# Mutating a nanobody against a LysR family regulator

The target was a LysR family transcriptional regulator from Candidatus Altarchaeota.

Target sequence (possibly a single domain): MKPRARIWIEDRGKPLFGDGKIALLETIEWFGSMNRAAQEFGMSYLHAQKKIKTLEKRLGVKLVETTVGGKHGGGSKLTGKGRRLIKNYKKFRDEVDAVMQKMWDLLLQRRASPSL

Starting nanobody (numbered sequentially, not by an antibody scheme): QVQLVESGGGLVQPGGSLRLSCAASGFIFRLVRMSWVRQAPGEGFEWVSSISPDGKTEDGDSAKGRFTTSRDDAKNTLYLQMSNLQPEDTGVYYCATVLEDESGRTYFSWGQGTQVTVSS

Modelled complex:
């Protein structure tokens, strides 16, 4: 048996980001295009752009750079802070999952009987 | 656990052909949209193509007319047939997808990539 949880980060009592926005940011980096990434998530470009801009405003940093009409055409990629956010969140998520598994083993599995 | 393993890369002369494969496991492959992505030396990532569960493909500008994306749902394998390769096609090719686990966690998944080198 494995414990599972939904996790998101709040700021000032409002949801800020979680697994979904992190996955969207990672897809933008790997596809080089916010429009293509938005399609992967079944949302319009406008909705994806709004989600990212709202996150940037609330964090006070830029996460995505967009270029127009360059040598390889227009595109999008993450900033250094955007890549760091992904890396740090994924590490945070991995550590939380490990703690949840450990507490499950200690408290609810056979090994969760300290009186023995 | 999800695994994506690319293969079939190598060294080829300009105008040559290669077929890339991506072996997938740990999810229901036939239900998932799959994509090819590449990275040239010193550059960012570029979307190459995608294929939907129903077999419909979408191609990036670099792939149109030269690359064909296909899938074999019985073998859990994604393919990229590349033809008329040019030096600018040199790079690491990855298969990639966005997945959702049983708890509703959305995540991006990709393989280690396979190197394609086009030079005389």
């Amino acid at each position: 048996m494995k414990p599972r949880a939904r996790i998101w980060i709040e700021d000032r009592g409002k949801p800020l980001f979680g697994d979904g926005k992190i996955a969207l940011l990672e897809t933008i980096e790997w596809f080089g295009s916010m429009n293509r990434a938005a399609q992967e998530f079944g949302m319009s470009y406008l909705h994806a752009q709004k989600k990212i801009k709202t996150l940037e405003k609330r964090l006070g940093v830029k996460l995505v750079e967009t270029t127009v009409g360059g040598k390889h055409g227009g595109g999008s990629k993450l900033t250094g802070k955007g890549r760091r956010l992904i890396k740090n969140y994924k590490k945070f998520r991995d550590e939380v999952d490990a703690v949840m598994q450990k507490m499950w083993d200690l408290l609810l599995q056979r090994r969760a009987s300290p009186s023995l | 656990q999800v695994q994506l393993v690319e293969s079939g890369g190598g060294l080829v002369q300009p105008g040559g052909s290669l077929r890339l494969s991506c072996a997938a496991s740990g999810f229901i492959f036939r239900l998932v949209r799959m994509s090819w992505v590449r990275q040239a030396p010193g550059e960012g990532f570029e979307w190459v193509s995608s294929i939907s569960p129903d077999g419909k493909t979408e191609d990036g500008d670099s792939a149109k007319g030269r690359f064909t994306t296909s899938r074999d749902d019985a073998k859990n394998t994604l393919y990229l047939q590349m033809s008329n390769l040019q030096p600018e096609d040199t790079g690491v090719y990855y298969c990639a997808t966005v997945l959702e686990d049983e708890s509703g966690r959305t995540y991006f998944s990709w393989g280690q990539g396979t190197q394609v080198t086009v030079s005389s």

All structures, and whether each change strengthened or weakened binding, were computed predictions that no measurement confirmed.

## Round 1: E58D/E102S/F108L

E58D/E102S/F108L was predicted to be harmless but no improvement, so the starting design remained the template, the best design so far. In CDR2, the shorter Asp58 kept the salt bridge that Glu58 had made with target Arg36. In CDR3, Glu102 had lacked a steady partner, and Ser102 only grazed target Arg4.

Binder Phe108 had rested against target Glu26, Thr27 and Trp30. Leucine kept Glu26 and Trp30 but gave up Thr27, while binder Thr106 lost touch with target Ala23. An aromatic ring therefore seemed dispensable at 108.

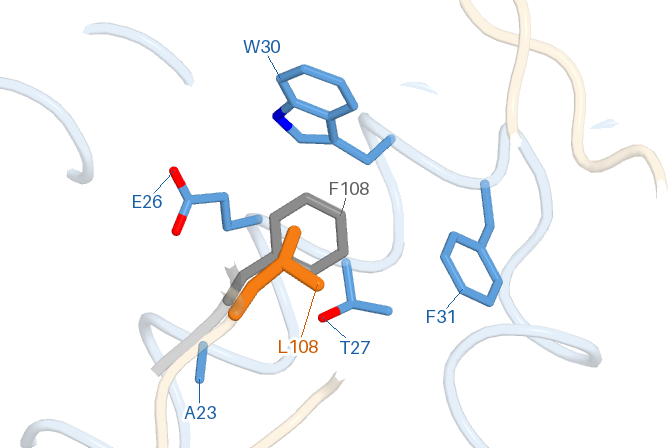
F108L near target Ala23, Glu26, Thr27, Trp30 and Phe31, with the old side chain gray, the new one orange and target residues blue. Dashes in these pictures mark polar contacts in a single prediction; some don't hold up in repeat predictions, and the text doesn't count them.

## Round 2: E58Y/V98I

E58Y/V98I was far inferior to the template by the score and was dropped. No reliable complex emerged, leaving only the old contacts to reason from. Tyrosine removed the charge that had paired with target Arg36, while isoleucine added bulk where binder Val98 already sat against target Glu40 and Phe41. Either could have been responsible.

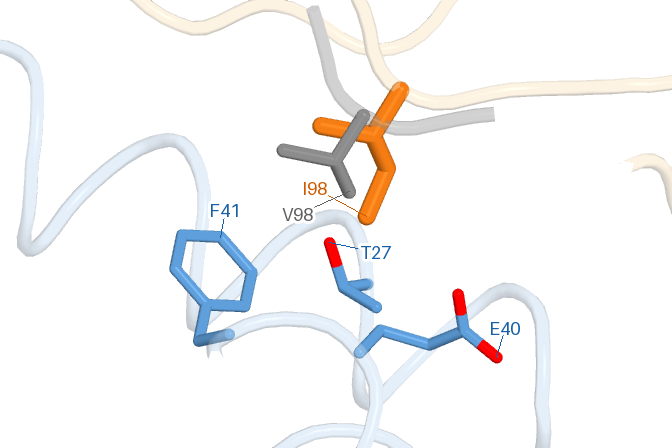
V98I beside target Thr27, Glu40 and Phe41.

## Round 3: R33T/V98I

R33T/V98I was predicted to be very harmful, and the template stood. Arg33 in CDR1 had formed a salt bridge with target Glu40, despite lying near the positive target Arg36. A short, neutral threonine could not replace that bridge, and Ile98 may have crowded the same patch. The variant could not be placed with confidence, so both ideas remained inferences.

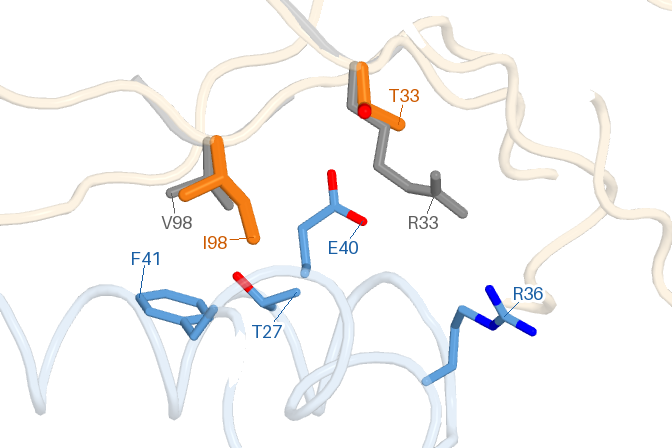
V98I and R33T laid onto the template's pose, with target Thr27, Arg36, Glu40 and Phe41.

## Round 4: R33K/E102G/F108R

By the score, R33K/E102G/F108R was greatly inferior, and it was discarded. Its binding mode was unresolved. Lysine preserved the charge that had faced target Glu40, and glycine replaced a residue with no steady contact, though it may have loosened CDR3. The chemically likeliest culprit was Arg108, which put a charge where phenylalanine had covered target Thr27 and Trp30, but it was never tested alone.

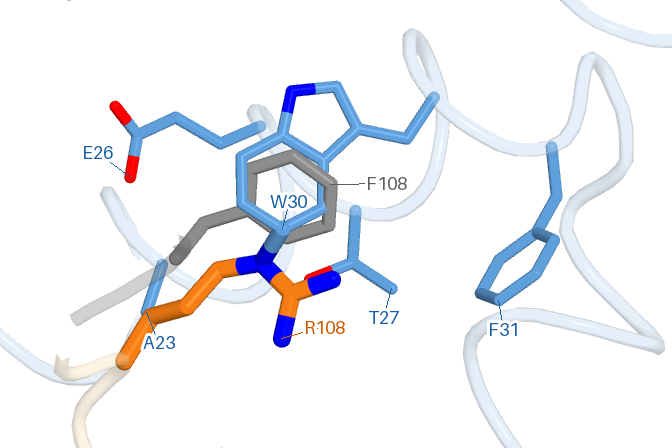
F108R among target Ala23, Glu26, Thr27, Trp30 and Phe31.

## Round 5: R33S/V98A

R33S/V98A was predicted to be strongly harmful and was not kept. Again there was no dependable pose. Serine gave up the charge that paired with target Glu40, and alanine offered less surface than valine to target Glu40 and Phe41. Shrinking both side chains plausibly left this patch poorly held.

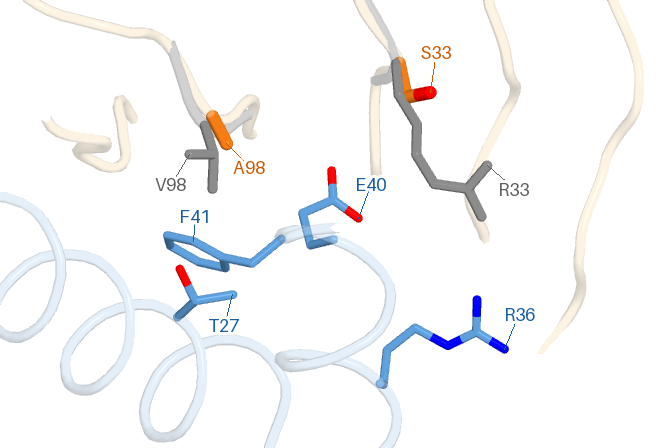
V98A and R33S superimposed on the template's pose, near target Thr27, Arg36, Glu40 and Phe41.

## Round 6: E58Y

E58Y alone came out far inferior by the score, leaving the template unchanged. Replacing the acidic partner of target Arg36 with a bulky, neutral ring left no convincing complex. Tyrosine can stack against arginine, but here that apparently could not substitute for a salt bridge. This mutation was also enough to account for round 2, which therefore said little about V98I.

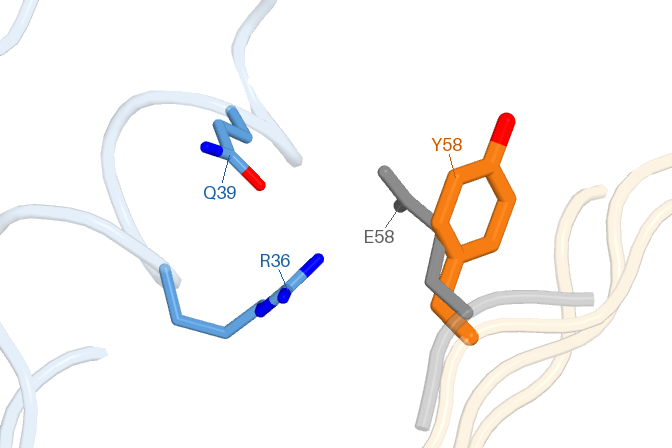
E58Y next to target Arg36 and Gln39.

## Round 7: D101E/T106V

D101E/T106V was predicted to be helpful and became the template. In CDR3, Asp101 had made no lasting contact, whereas Glu101 formed a salt bridge with Arg4 in a target loop. The extra methylene probably gave the same charge the reach it needed.

Binder Thr106 had touched target Ala23 and Phe41, and Val106 kept only Phe41. Exchanging a hydroxyl for a methyl may have suited that aromatic neighbor, although the pair's contributions could not be separated.

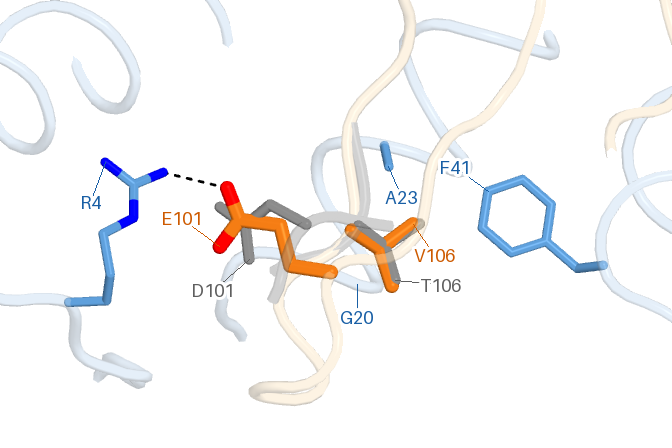
T106V and D101E with target Arg4, Gly20, Ala23 and Phe41.

## Round 8: G104A

G104A was much inferior to the new template by the score and was rejected. Binder Gly104 had only brushed target Arg6, so its contacts did not explain why the variant lacked a credible pose. Glycine can adopt backbone angles that other residues resist, and CDR3 may have needed that freedom to present the flanking Ser103 and Arg105 to the target.

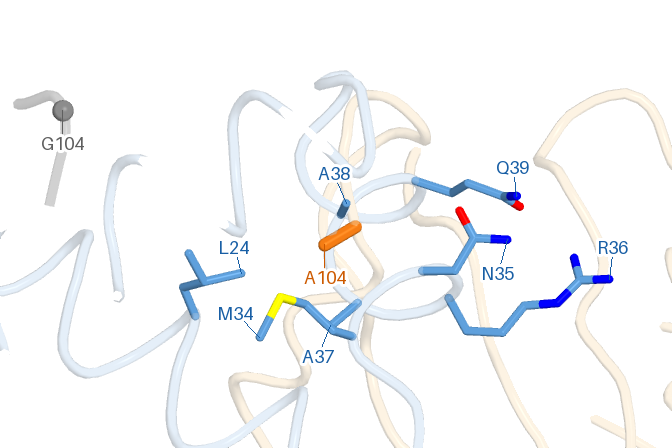
G104A laid onto the template's pose, with target Leu24 and Met34 through Gln39 drawn.

## Round 9: E100R

E100R was superior by the score and was carried forward. Binder Glu100 had no stable partner, while Arg100 came into light contact with target Glu40 and Phe41. Elsewhere, packing was lost between binder Arg105 and target Asp19, and between binder Val106 and target Phe41.

Closer packing was thus an unlikely explanation. More plausibly, reversing the charge near target Glu40 turned repulsion into attraction, which can act without a fixed salt bridge.

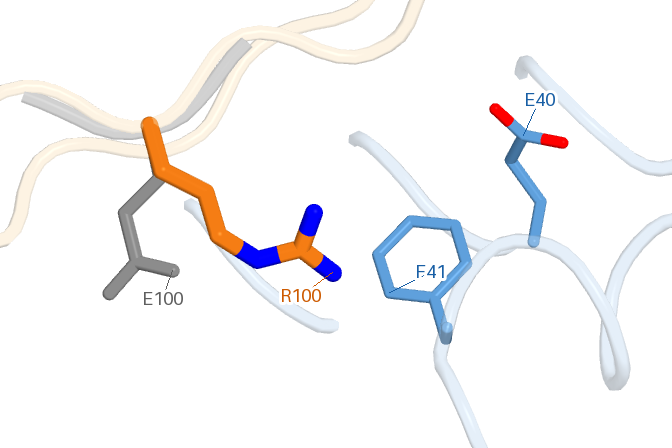
E100R alongside target Glu40 and Phe41.

## Round 10: E58D/S103A

E58D/S103A was predicted to be harmful, so the template stayed. Asp58 still paired with target Arg36, but Ala103 merely skimmed target Arg6, where Ser103 had made a backbone hydrogen bond. The main-chain hydrogen bond between binder Trp47 and target Phe31 also disappeared, although binder Val106 regained target Phe41. Because E58D had been tolerated in round 1, suspicion fell on S103A, without proof.

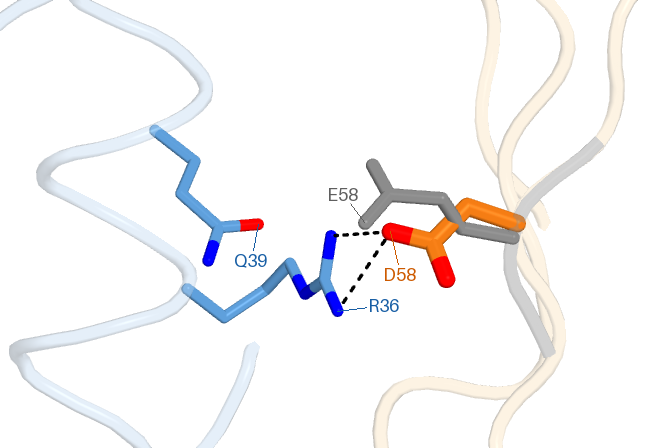
E58D near target Arg36 and Gln39.

## Round 11: R33K/S35Y/F108I

R33K/S35Y/F108I was superior by the score and took over as the template. Lys33 preserved the salt bridge to target Glu40, though it lay close to the like-charged target Arg36. Ser35 had touched target Phe31, whereas the larger Tyr35 lay against target Trp30 and Glu40 and hydrogen-bonded to the latter. A ring tipped with a hydroxyl seemed well matched to that aromatic and acidic pair. Ile108 kept target Glu26 and Trp30 and traded Thr27 for Ala23.

The framework adjusted too. Binder Trp47 moved its main-chain hydrogen bond from target Phe31 to Trp30 and settled against that residue, while binder Val37 lost target Phe31 and binder Phe45 lost target Trp30. Binder Glu58 drew near the like-charged target Glu40. No single mutation could take the credit, but Lys33 now looked an unlikely cause of the round 4 result.

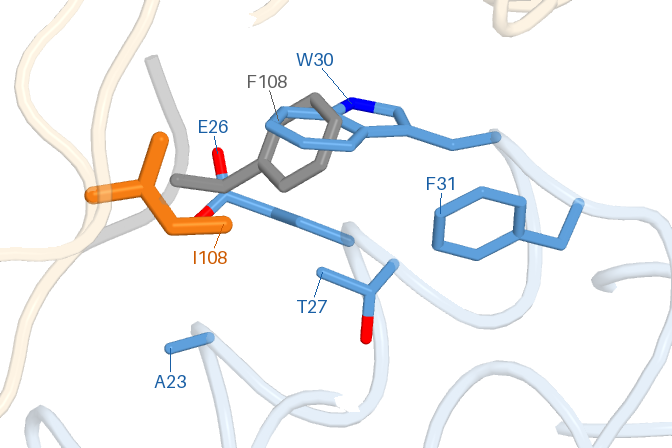
F108I with target Ala23, Glu26, Thr27, Trp30 and Phe31.

## Round 12: G104S/Y107L

G104S/Y107L was predicted to be severely harmful and was set aside. Ser104 grazed target Arg6 just as glycine had. Tyr107 had lightly touched target Arg4, Asp19 and Ala23, and leucine lost only Ala23. Their neighbors also suffered, as binder Ser103 and Arg105 stopped packing against target Arg6 and Asp19, respectively. That suggested a distorted loop, consistent with G104A, though Y107L may have contributed.

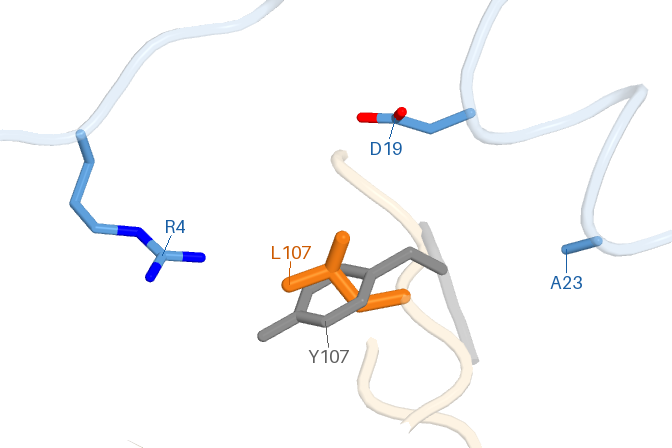
Y107L beside target Arg4, Asp19 and Ala23.

## Round 13: E102R

E102R was about level with the template by the score and was not adopted. Neither glutamate nor arginine held a steady contact with the target. The same reversal had helped at binder position 100, which suggested that the earlier gain came from local placement of the charge more than from a more positive nanobody overall.

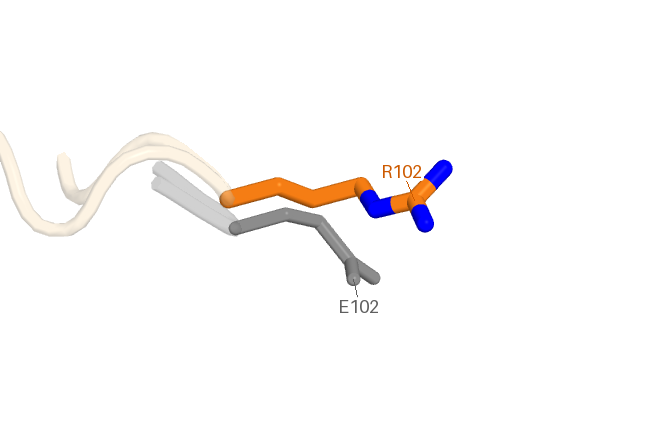
E102R, with no target residue close enough to draw.

## Round 14: S103K/R105K

S103K/R105K proved far inferior by the score, and the template was retained. Ser103 had contributed packing and a backbone hydrogen bond at target Arg6. Arg105 had lain against target Asp19 and Arg93 and formed a salt bridge with Asp19, despite positive target charges nearby. Neither lysine held any steady contact.

New packing of binder Gln1 against target Lys2, and a hydrogen bond from binder Arg100 to the backbone of target Phe41, did not compensate. Positive charge alone at 105 was apparently insufficient, at least with a lysine also at 103.

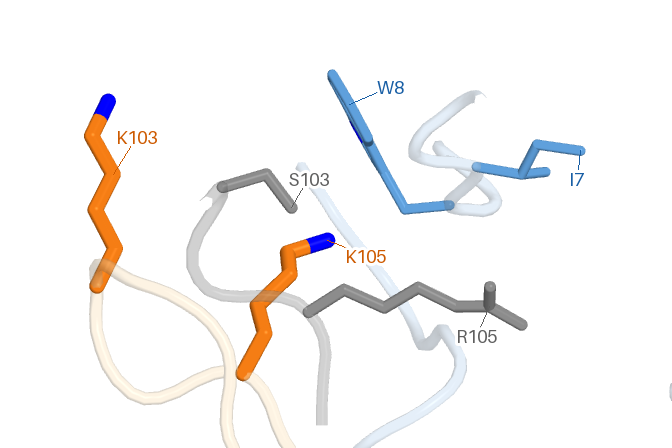
R105K and S103K, with the old binder laid onto the new pose and target Ile7 and Trp8 drawn.

## Round 15: E58K/S103Q/G104S

E58K/S103Q/G104S was predicted to be highly harmful and went no further. Lys58 replaced the salt bridge to target Arg36 with a glancing contact between like charges. Gln103 lost serine's hold on target Arg6, which Ser104, like glycine, only brushed. Binder Trp47 gained packing against target Arg36, but the variant had disturbed both CDR2 and CDR3, and the loss could have come from either or both.

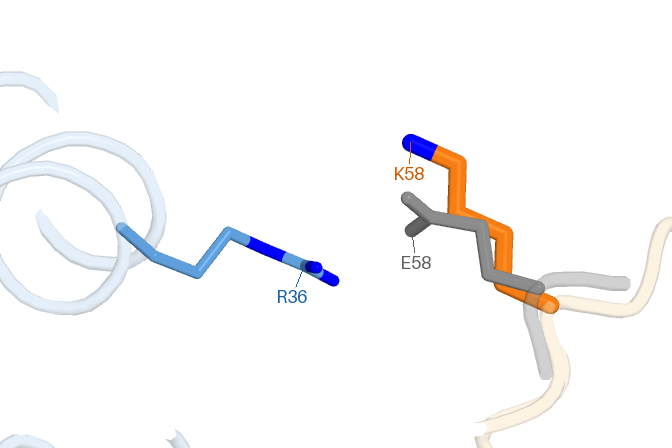
E58K next to target Arg36.

## Round 16: Y35S/V98I/E101D

By the score, Y35S/V98I/E101D was much inferior, so the template held. Ser35 returned to target Phe31, giving up tyrosine's contacts with target Trp30 and Glu40, and Asp101 lost the bridge to target Arg4. Ile98 pressed against target Glu40 and Phe41, where valine had only skimmed Phe41.

The pose shifted, and binder Val37, Phe45 and Trp47 resumed their earlier contacts, while binder Trp47 and Ala96 let go of target Trp30. This supported roles for Tyr35 and Glu101, though V98I, seen only in poorly scoring combinations, could not be cleared.

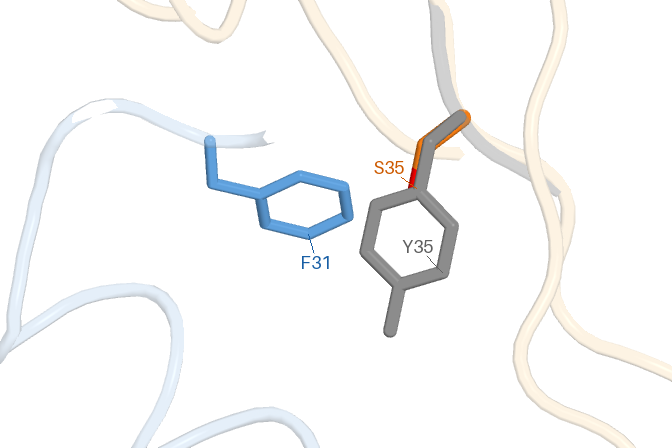
Y35S near target Phe31, with the old binder laid onto the new pose.

## Round 17: K33Y/Y107P

K33Y/Y107P was predicted to be very harmful and was left behind. No trustworthy complex was obtained. Tyr33 removed the charge that had paired with target Glu40. Binder Tyr107 had made only faint contacts with target Arg4, Asp19 and Ala23, but proline restricts the backbone and could have reshaped CDR3.

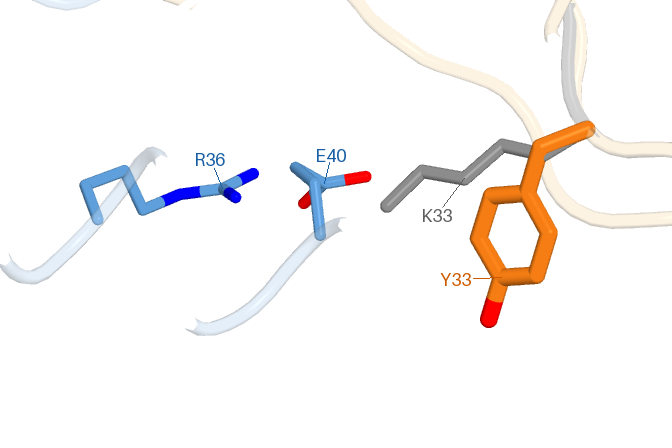
K33Y superimposed on the template's pose, with target Arg36 and Glu40.

## The final design

The best design was the round 11 template, carrying R33K/S35Y/E100R/D101E/T106V/F108I. It was far superior to the start by the score, and its interface was predicted with confidence.

Final sequence: QVQLVESGGGLVQPGGSLRLSCAASGFIFRLVKMYWVRQAPGEGFEWVSSISPDGKTEDGDSAKGRFTTSRDDAKNTLYLQMSNLQPEDTGVYYCATVLREESGRVYISWGQGTQVTVSS

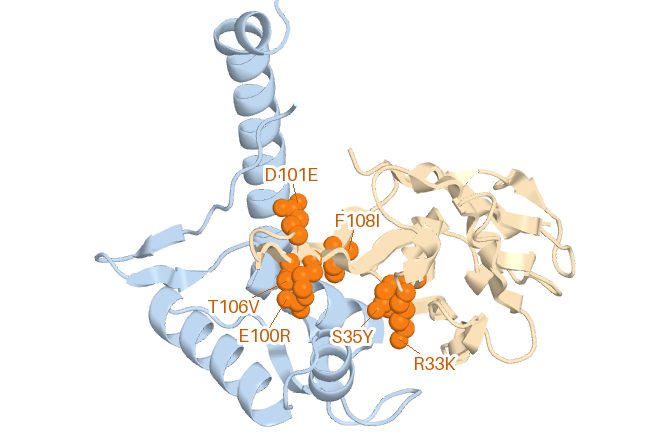
The whole final complex, with the target pale blue, the binder pale orange and side chains that differ from the start as orange spheres.

## What this target wanted from a binder

The predictions favored hydrophobic and aromatic side chains around target Trp30, supplied by binder Tyr35, Val37, Trp47, Ala96, Ile108 and Trp110, the last also hydrogen-bonding to target Glu26. Phenylalanine, leucine and isoleucine were all accommodated at binder position 108, and Val106 covered target Phe41.

Around that patch, they favored complementary charges with enough reach. On the binder, that meant an acid at 58 for target Arg36, lysine or arginine at 33 and arginine at 100 near target Glu40, glutamate at 101 for target Arg4, and arginine at 105 for target Asp19. Binder Ser103 and Gly104 were best left alone beside target Arg6, while position 102 tolerated serine or arginine.

The clearest things to avoid, each tested alone, were tyrosine at binder position 58 and alanine at 104. With less certainty, because they came in combinations, the predictions also disfavored a neutral residue at 33, replacements for Val98, lysine at 58 or 105, serine at 104, leucine or proline at 107, and arginine at 108.